# Reshaping a nanobody against SH2 domain-containing protein 3C

Target, SH2 domain-containing protein 3C from Percomorphaceae: MTFKFSKDKFWLEPPSENLKKQLDDELRLSGTNLKSHAWYHGPVPWEVAESLVVNHGEFLIRDSRSNHGDFVLTCHWQQKTLHFLIRRTVLQSSETYTRVQYSLEEEAFDSLPALVHFYVGSKAALTQWSGAQIHRPINRTLPLSYLDTAFGTIIGTPSSHGDSLCGQLRMCHRSPASIHKGADLNRDQDETPQAAAGESFLSTPYNIYNLDF

Starting nanobody: QVQLQQSGGGLVQAGGSLRLSCAASGRAIRIDKTGWFRQAPGKEREFVGGIDLDDNKTTYADSVRGRFTISRDDAKATVYLQMNSLKPEDTAVYYCATIATYYDDTDRWTQVIWGQGTQVTVSS

Modelled complex:
């Protein structure tokens, strides 16, 4: 991933051909593998997710950073960006079998793809009070292998569903190889202590991921 | 966690009034919207009215428009439903719900939080 300056702004240059190939390889995985779904953005932080879902009904799925093992559905609805927690619940576990479910409020699903398929297809409200619906996924343009390096945390330890890049533990955090978000944030240096410092990152007008590398 | 504590229900004669309260408590969060819902026996939960706490716009179901009013007291972190000219068909369990955004130094997430419900009974 490369990063350019203009007078007042930073932006992300297009991914290398190697990164495009890595993305294509991920998207060709089985549909039961979460990585095969381009609407899954992995460890992308909430600030970046807000810059990506800008039109009514757009959404993506990302990892929760504060609720380990859970996911967040970030969507834009009625001029607001909402970050709905998707809770992962282990119902049954044995030496060779683990059953989990994913839920927003009342309805539970056996997988994130099933959850997404249901709400997109039915236009059902994600929660009764919000009335929010998801209509159009925002697809990632970078491979999860790269995003895990750029934004990753030690989200575990190997998931119950097998291999993730975070399962190696050493590369799940935001690597210093990543560049700062936004023009006024030199992410080449040590990051600011909080994700809220990335609020100024969101001022960059054109960027799939507003990264200051 | 944020909790919503409801109060103010009860039994009232037709034509009477009640005021329901929905008080938020817990650690600091941003509350974006608060709404009122009701569920009569054997029926689905229905929207009654709501307030957007950013701009104070209120919205009401047609069945209660002109009779019910939503207000807020920010010092008490409380939203009220003033119910006037009550009818027997207003008999239901009333719920408040809020869209709350939590944040910490690493993430931000939104949850819908429901109050425990309060019974309103309007006798003819």
């Amino acid at each position: 991933m490369t990063f350019k300056f203009s007078k007042d702004k930073f932006w992300l240059e297009p991914p290398s051909e190697n990164l495009k190939k890595q993305l294509d390889d991920e998207l060709r995985l089985s549909g039961t593998n979460l990585k095969s779904h381009a609407w899954y953005h992995g460890p992308v932080p909430w600030e970046v997710a807000e810059s990506l879902v800008v039109n009514h009904g757009e959404f993506l799925i990302r990892d929760s950073r504060s609720n380990h093992g859970d996911f967040v559905l970030t969507c834009h609805w009625q001029q607001k960006t909402l970050h709905f927690l998707i809770r992962r619940t282990v119902l049954q576990s044995s030496e060779t079998y683990t059953r989990v479910q994913y839920s927003l409020e009342e309805e539970a699903f056996d997988s994130l793809p099933a959850l997404v398929h249901f709400y997109v297809g039915s236009k059902a409200a994600l929660t009764q009070w919000s009335g929010a619906q998801i209509h159009r996924p925002i697809n990632r343009t970078l491979p999860l292998s790269y995003l895990d390096t750029a934004f990753g945390t030690i989200i575990g330890t190997p998931s119950s569903h097998g291999d993730s890049l975070c399962g190696q533990l050493r590369m799940c955090h935001r690597s210093p190889a990543s560049i700062h978000k936004g023009a006024d944030l030199n992410r080449d240096q040590d990051e600011t202590p909080q994700a809220a410092a990335g609020e100024s990152f969101l001022s960059t007008p054109y960027n799939i991921y507003n990264l200051d590398f | 966690q944020v909790q919503l504590q409801q109060s103010g229900g009860g039994l009232v004669q037709a034509g009477g009034s009640l005021r329901l309260s929905c008080a938020a408590s817990g650690r600091a969060i941003r509350i974006d919207k608060t709404g009122w819902f009701r569920q009569a026996p054997g029926k689905e939960r229905e929207f009654v009215g709501g307030i957007d706490l950013d701009d104070n716009k209120t919205t009401y179901a047609d069945s209660v428009r002109g009779r019910f009013t939503i207000s807020r007291d920010d010092a008490k972190a409380t939203v009220y439903l003033q119910m006037n000219s009550l009818k027997p068909e207003d008999t239901a369990v009333y719920y408040c719900a809020t869209i709350a955004t939590y944040y910490d130094d690493t993430d931000r997430w939104t949850q819908v939080i429901w109050g425990q419900g309060t019974q309103v009974t309007v006798s003819s």

The site centred on a target strand carrying His83 and Leu85, flanked by Arg62 and the Ser64–Asn67 loop in one patch and Gln128 and Trp129 in another. The binder's CDR3 loop supplied most contacts, while its framework Phe37 and Phe47 lay against target Trp129.

All structures and outcomes here came from a structural model and remain unverified predictions. Numbering is sequential along each chain, without an antibody scheme, and residues belong to the binder unless assigned to the target.

## Thr106→Asp/Val112→Thr

In the starting design, the first reference, CDR3 Thr106 hydrogen-bonded to target Ser66, and Val112 rested against target Thr127. The variant was predicted to bind better and became the reference. Asp106 only grazed the target, while Thr112 hydrogen-bonded to target Glu105. Adding a hydroxyl to a valine-sized side chain may have helped, but neither change was tested alone.

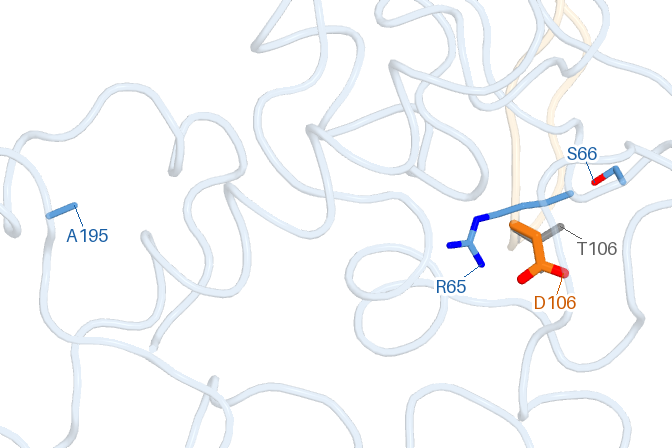
Thr106→Asp, with the old side chain gray, the new one orange, and target residues including Arg65 and Ser66 blue. In every panel, a dashed line is a polar contact in that particular model; the text counts only contacts that most of the models share.

## Ile99→Met/Asp107→Ala

In CDR3, Ile99 touched target Trp129 and Ser130, while Asp107 formed a salt bridge with target Arg62. The changes appeared to impair predicted binding severely. The model found no reliable placement, plausibly because alanine cannot pair with a positive charge, although methionine may have contributed.

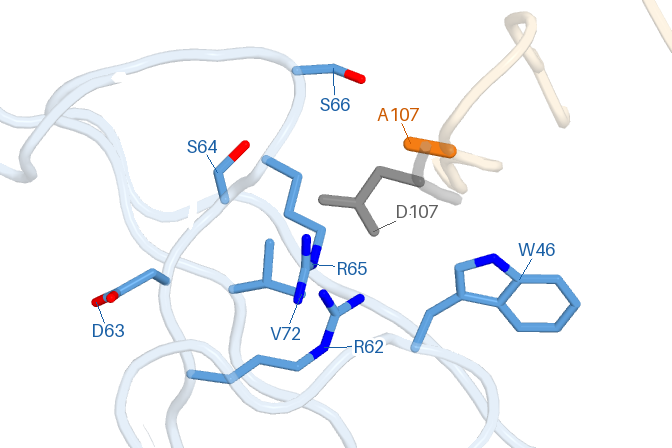
Asp107→Ala, overlaid on the reference pose near target Arg62 and Arg65.

## Lys33→Arg/Thr110→Pro

CDR1 Lys33 lay against target Trp129, and the backbone of CDR3 Thr110 hydrogen-bonded to that of target His83. Modelled engagement waned sharply, leaving no dependable pose. Proline lacks an amide hydrogen and could have disrupted strand pairing, but its effect was not separated from arginine's.

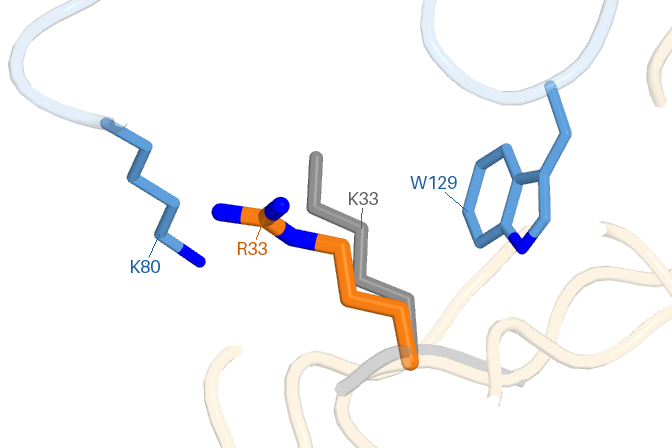
Lys33→Arg, overlaid on the reference pose near target Lys80 and Trp129.

## Thr110→Gln/Gln111→Arg

Thr110 paired with the backbone of target His83, while Gln111 only brushed target Leu85 and Arg87. The result was greatly improved predicted binding, and both changes entered the reference.

In a shifted pose, Gln110 made backbone hydrogen bonds with both target His83 and Leu85 and lay against target Phe84. Arg111 packed along target Leu85 and Arg87, despite the latter's like charge. Elsewhere, Ala97, Tyr102 and Asp105 gained contacts with target Trp129, Ser66 and Trp46, respectively, while a few others lapsed. Extended strand pairing and longer side chains probably outweighed the repulsion, though the credit belongs to the pair.

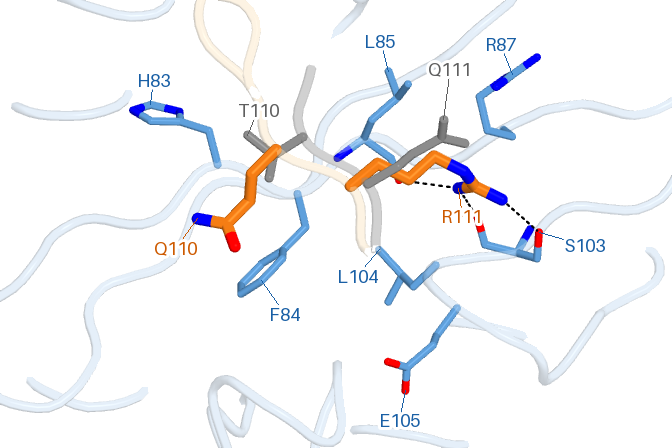
Thr110→Gln/Gln111→Arg beside target His83, Phe84, Leu85 and Arg87, with the earlier binder overlaid on the new pose.

## Gly50→Val/Asp107→Phe

CDR2 Gly50 scarcely reached target Trp129. Asp107 paired with target Arg62 and hydrogen-bonded to target Ser64, Arg65 and Ser66. This variant was predicted to bind far worse and could not be placed confidently. Phenylalanine could not supply those polar bonds, a likely cause, and valine may have added crowding.

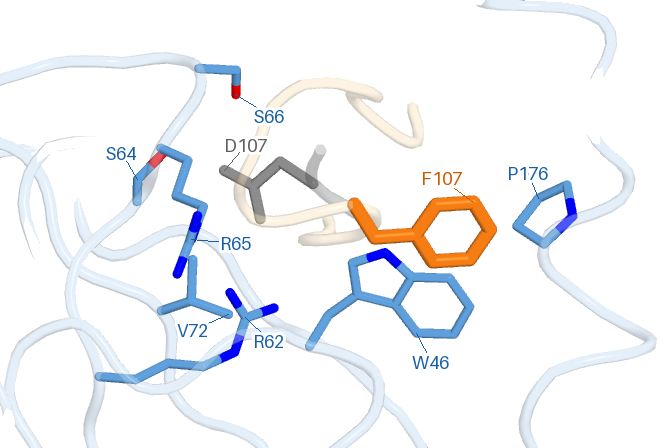
Asp107→Phe, overlaid on the reference pose near target Arg62, Ser64 and Ser66.

## Arg108→Tyr

CDR3 Arg108 lay against target Trp46, and its backbone hydrogen-bonded to target Arg62. Tyrosine appeared to impair modelled binding greatly, and no trustworthy pose emerged. A rigid, neutral ring may have been a poor substitute for a flexible cation beside tryptophan.

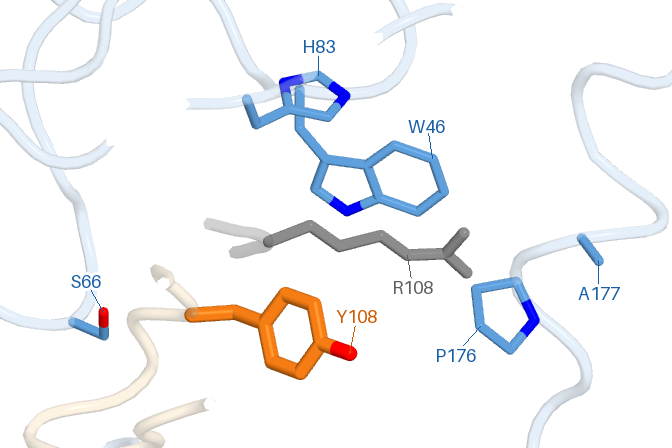
Arg108→Tyr, overlaid on the reference pose near target Trp46 and His83.

## Trp109→Val

CDR3 Trp109 hydrogen-bonded to target Ser66 and covered target Asn67, Val72, His83 and Leu85. Predicted engagement fell steeply. The pose moved, and valine reached only target Val72 and Leu85, suggesting that it was too small to span loop and strand.

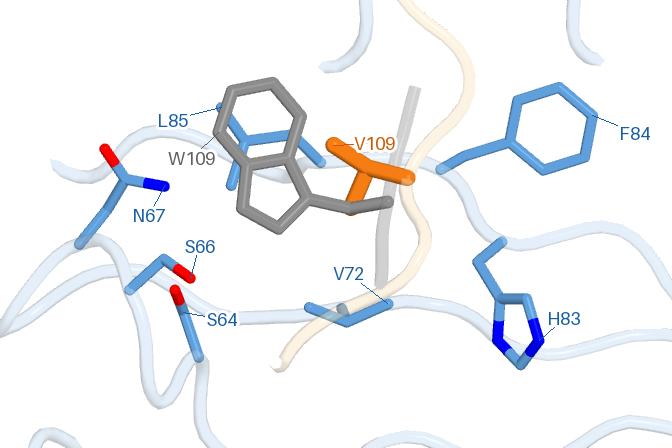
Trp109→Val among target Ser66, Val72, His83 and Leu85.

## Asp106→Ile/Asp107→Phe

Asp106 skimmed target Trp46 and Arg65, while Asp107 held target Arg62 and the adjoining loop. The outcome was much poorer predicted binding, with no reliable pose. Loss of the Asp107 carboxylate was again the likely cause, though not an isolated one.

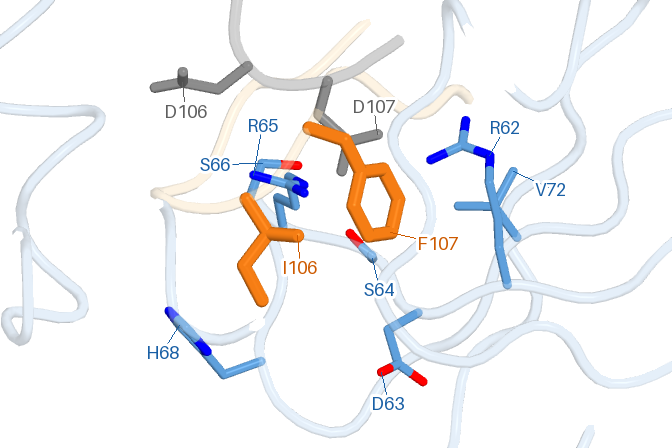
Asp106→Ile/Asp107→Phe, overlaid on the reference pose near target Arg62, Arg65 and Ser66.

## Asp107→Tyr

Here Asp107, the partner of target Arg62, Ser64 and Ser66, was changed alone. The variant was predicted to bind far worse, and its placement was uncertain. Tyrosine's hydroxyl apparently could not replace a compact, charged group that accepts several hydrogen bonds.

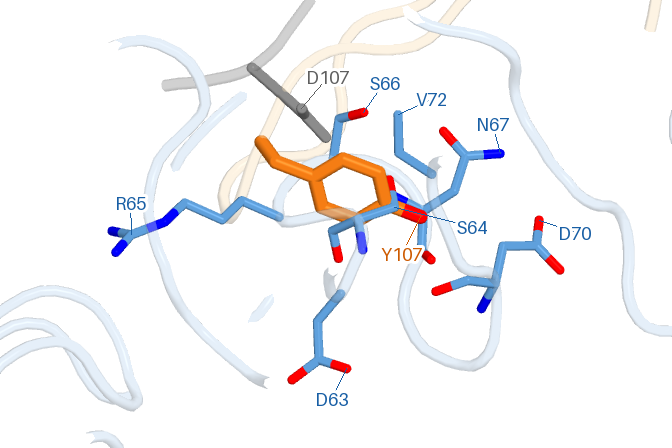
Asp107→Tyr, overlaid on the reference pose near target Ser64, Arg65 and Ser66.

## Trp109→Ile

Trp109 bridged the target's Ser66 loop and His83 strand. Isoleucine appeared to weaken predicted binding severely. It touched only target Val72 in a shifted pose, and new contacts from Gln110 and Thr112 did not compensate. As with valine, hydrophobicity alone seemed insufficient.

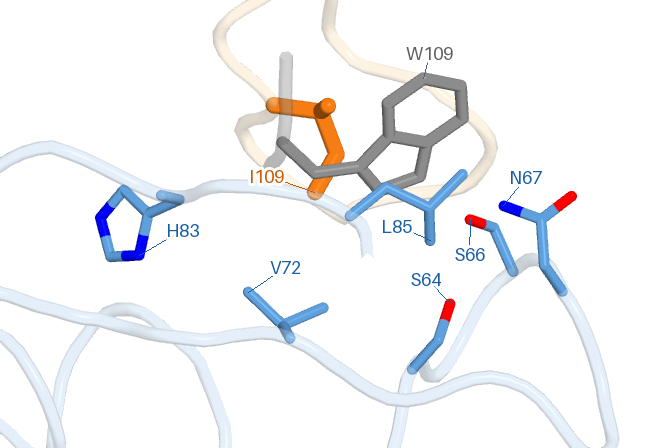
Trp109→Ile among target Asn67, Val72, His83 and Leu85.

## Tyr102→Phe/Tyr103→Phe

In CDR3, Tyr102 rested on target Ser66, whereas Tyr103 had no lasting target contact. Modelled engagement dropped sharply. Neither phenylalanine held a steady contact, the pose shifted, and Asp107 lost its bond to target Ser64. One or both hydroxyls may have supported the loop's shape.

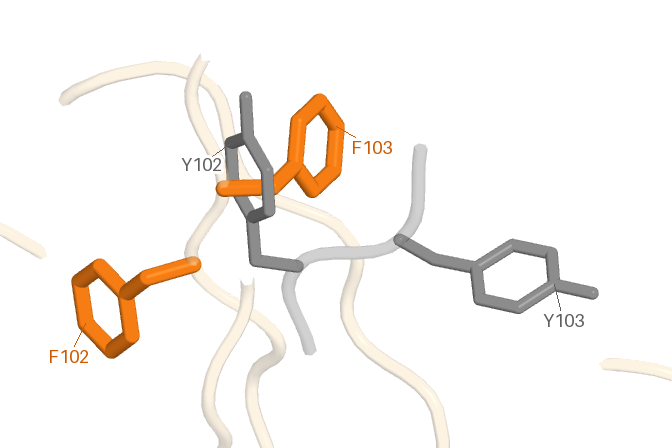
Tyr102→Phe/Tyr103→Phe, with the earlier binder overlaid on the new pose and no target residue near enough to draw.

## Asp105→Glu/Asp107→Tyr

The Asp105 backbone hydrogen-bonded to target Trp46, and Asp107 paired with target Arg62. The net effect was far poorer predicted binding, without a credible pose. Tyr107 alone had behaved similarly, so little could be inferred about the glutamate.

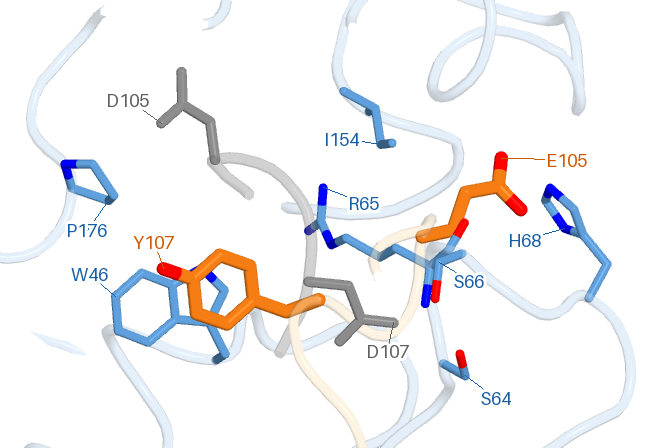
Asp105→Glu/Asp107→Tyr, overlaid on the reference pose near target Trp46, Arg65 and Ser66.

## Thr34→Asp

CDR1 Thr34 made only glancing contact with target Trp129. The variant was predicted to bind better and became the reference. The pose shifted, but Asp34 remained just as peripheral, so its contacts did not explain the gain.

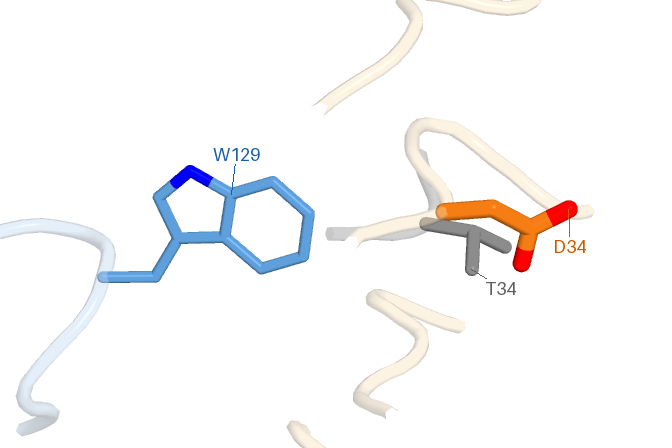
Thr34→Asp near target Trp129.

## Gly35→Pro/Trp109→Lys

CDR1 Gly35 grazed target Trp129. Trp109 now hydrogen-bonded to target Ser66 and Asn67 while retaining its packing. The changes appeared to impair predicted binding greatly.

In the shifted pose, Pro35 met target Trp129, but framework Arg45 lost its bonds to target Gln128. Lys109 kept the hydrogen bonds yet no longer packed against target Asn67 or His83. The broad indole face may have mattered more than those bonds, although proline could also have been responsible.

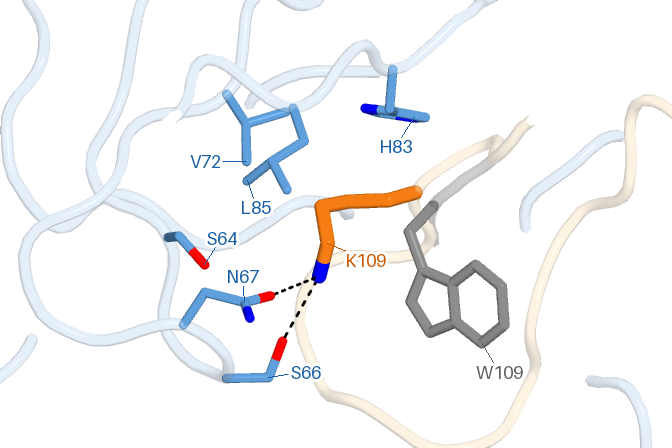
Trp109→Lys near target Ser66, Asn67 and His83, with the earlier binder overlaid on the new pose.

## Asp106→Arg/Trp109→Ile

Asp106 lightly touched target Trp46 and Arg65, while Trp109 spanned the target's loop and strand. Computed engagement declined steeply. As the pose moved, Arg106 settled against target Arg65, and Ile109 reached only target Val72 and Leu85. Given the earlier isoleucine variant, losing tryptophan was probably sufficient to explain this.

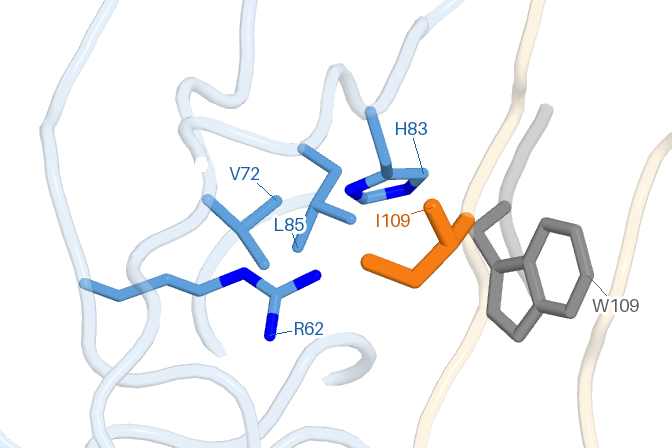
Trp109→Ile near target Val72, His83 and Leu85, with the earlier binder overlaid on the new pose.

## Asp104→Val

CDR3 Asp104 made only marginal contact with target Trp46. The result was much poorer predicted binding. Val104 merely brushed target Ser66, but the pose shifted, and Tyr102, Asp105 and framework Trp114 lost interactions. Aspartate may therefore have acted indirectly, by shaping CDR3.

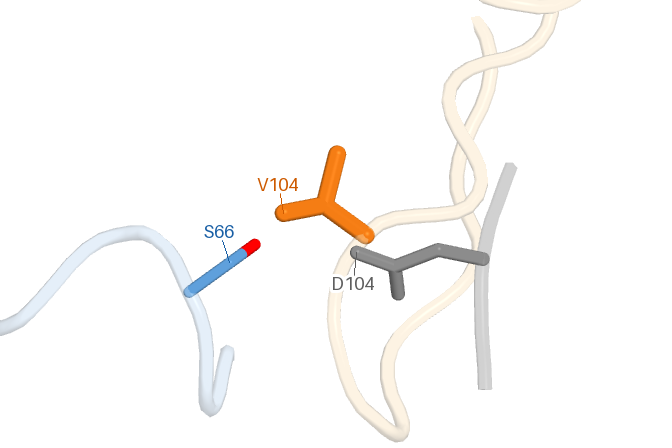
Asp104→Val near target Ser66.

## The final design and the target's preferences

The best design combined Thr34→Asp/Thr106→Asp/Thr110→Gln/Gln111→Arg/Val112→Thr and was predicted to bind far better than the start, with a confidently modelled interface.

Final nanobody: QVQLQQSGGGLVQAGGSLRLSCAASGRAIRIDKDGWFRQAPGKEREFVGGIDLDDNKTTYADSVRGRFTISRDDAKATVYLQMNSLKPEDTAVYYCATIATYYDDDDRWQRTIWGQGTQVTVSS

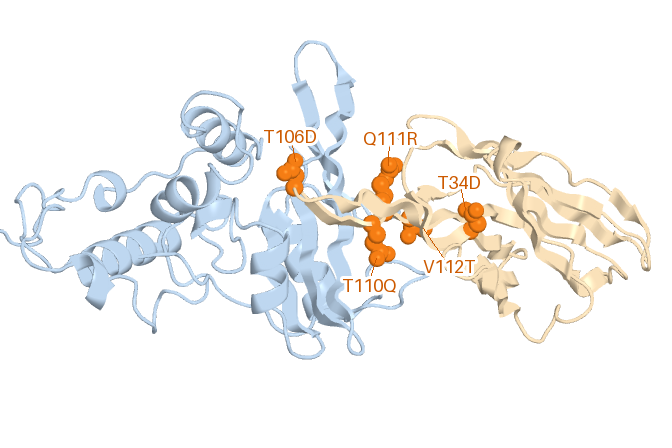
The final complex, with the target pale blue, the binder pale orange and the changed side chains as orange spheres.

The predictions favored a CDR3 core of three side chains: a compact carboxylate at 107 for target Arg62 and the serine-bearing loop, arginine at 108 against target Trp46, and tryptophan at 109 reaching from that loop to target His83 and Leu85. Beside them, the long side chains of Gln110 and Arg111 were favored together, with the backbone at 110 paired to the target strand. Around target Gln128 and Trp129, Phe37, Phe47, Ala97, Ile99 and Trp114 provided nonpolar packing, supported by Lys33 and Arg45. Asp34 and the Asp106/Thr112 pair were also preferred, for less certain reasons.

The predictions argued against neutral replacements at 107, tyrosine at 108, smaller aliphatic residues at 109 and, less conclusively, proline at 35 or 110. They also favored keeping Asp104 and the Tyr102/Tyr103 pair, which touched the target little but may have held the loop in shape.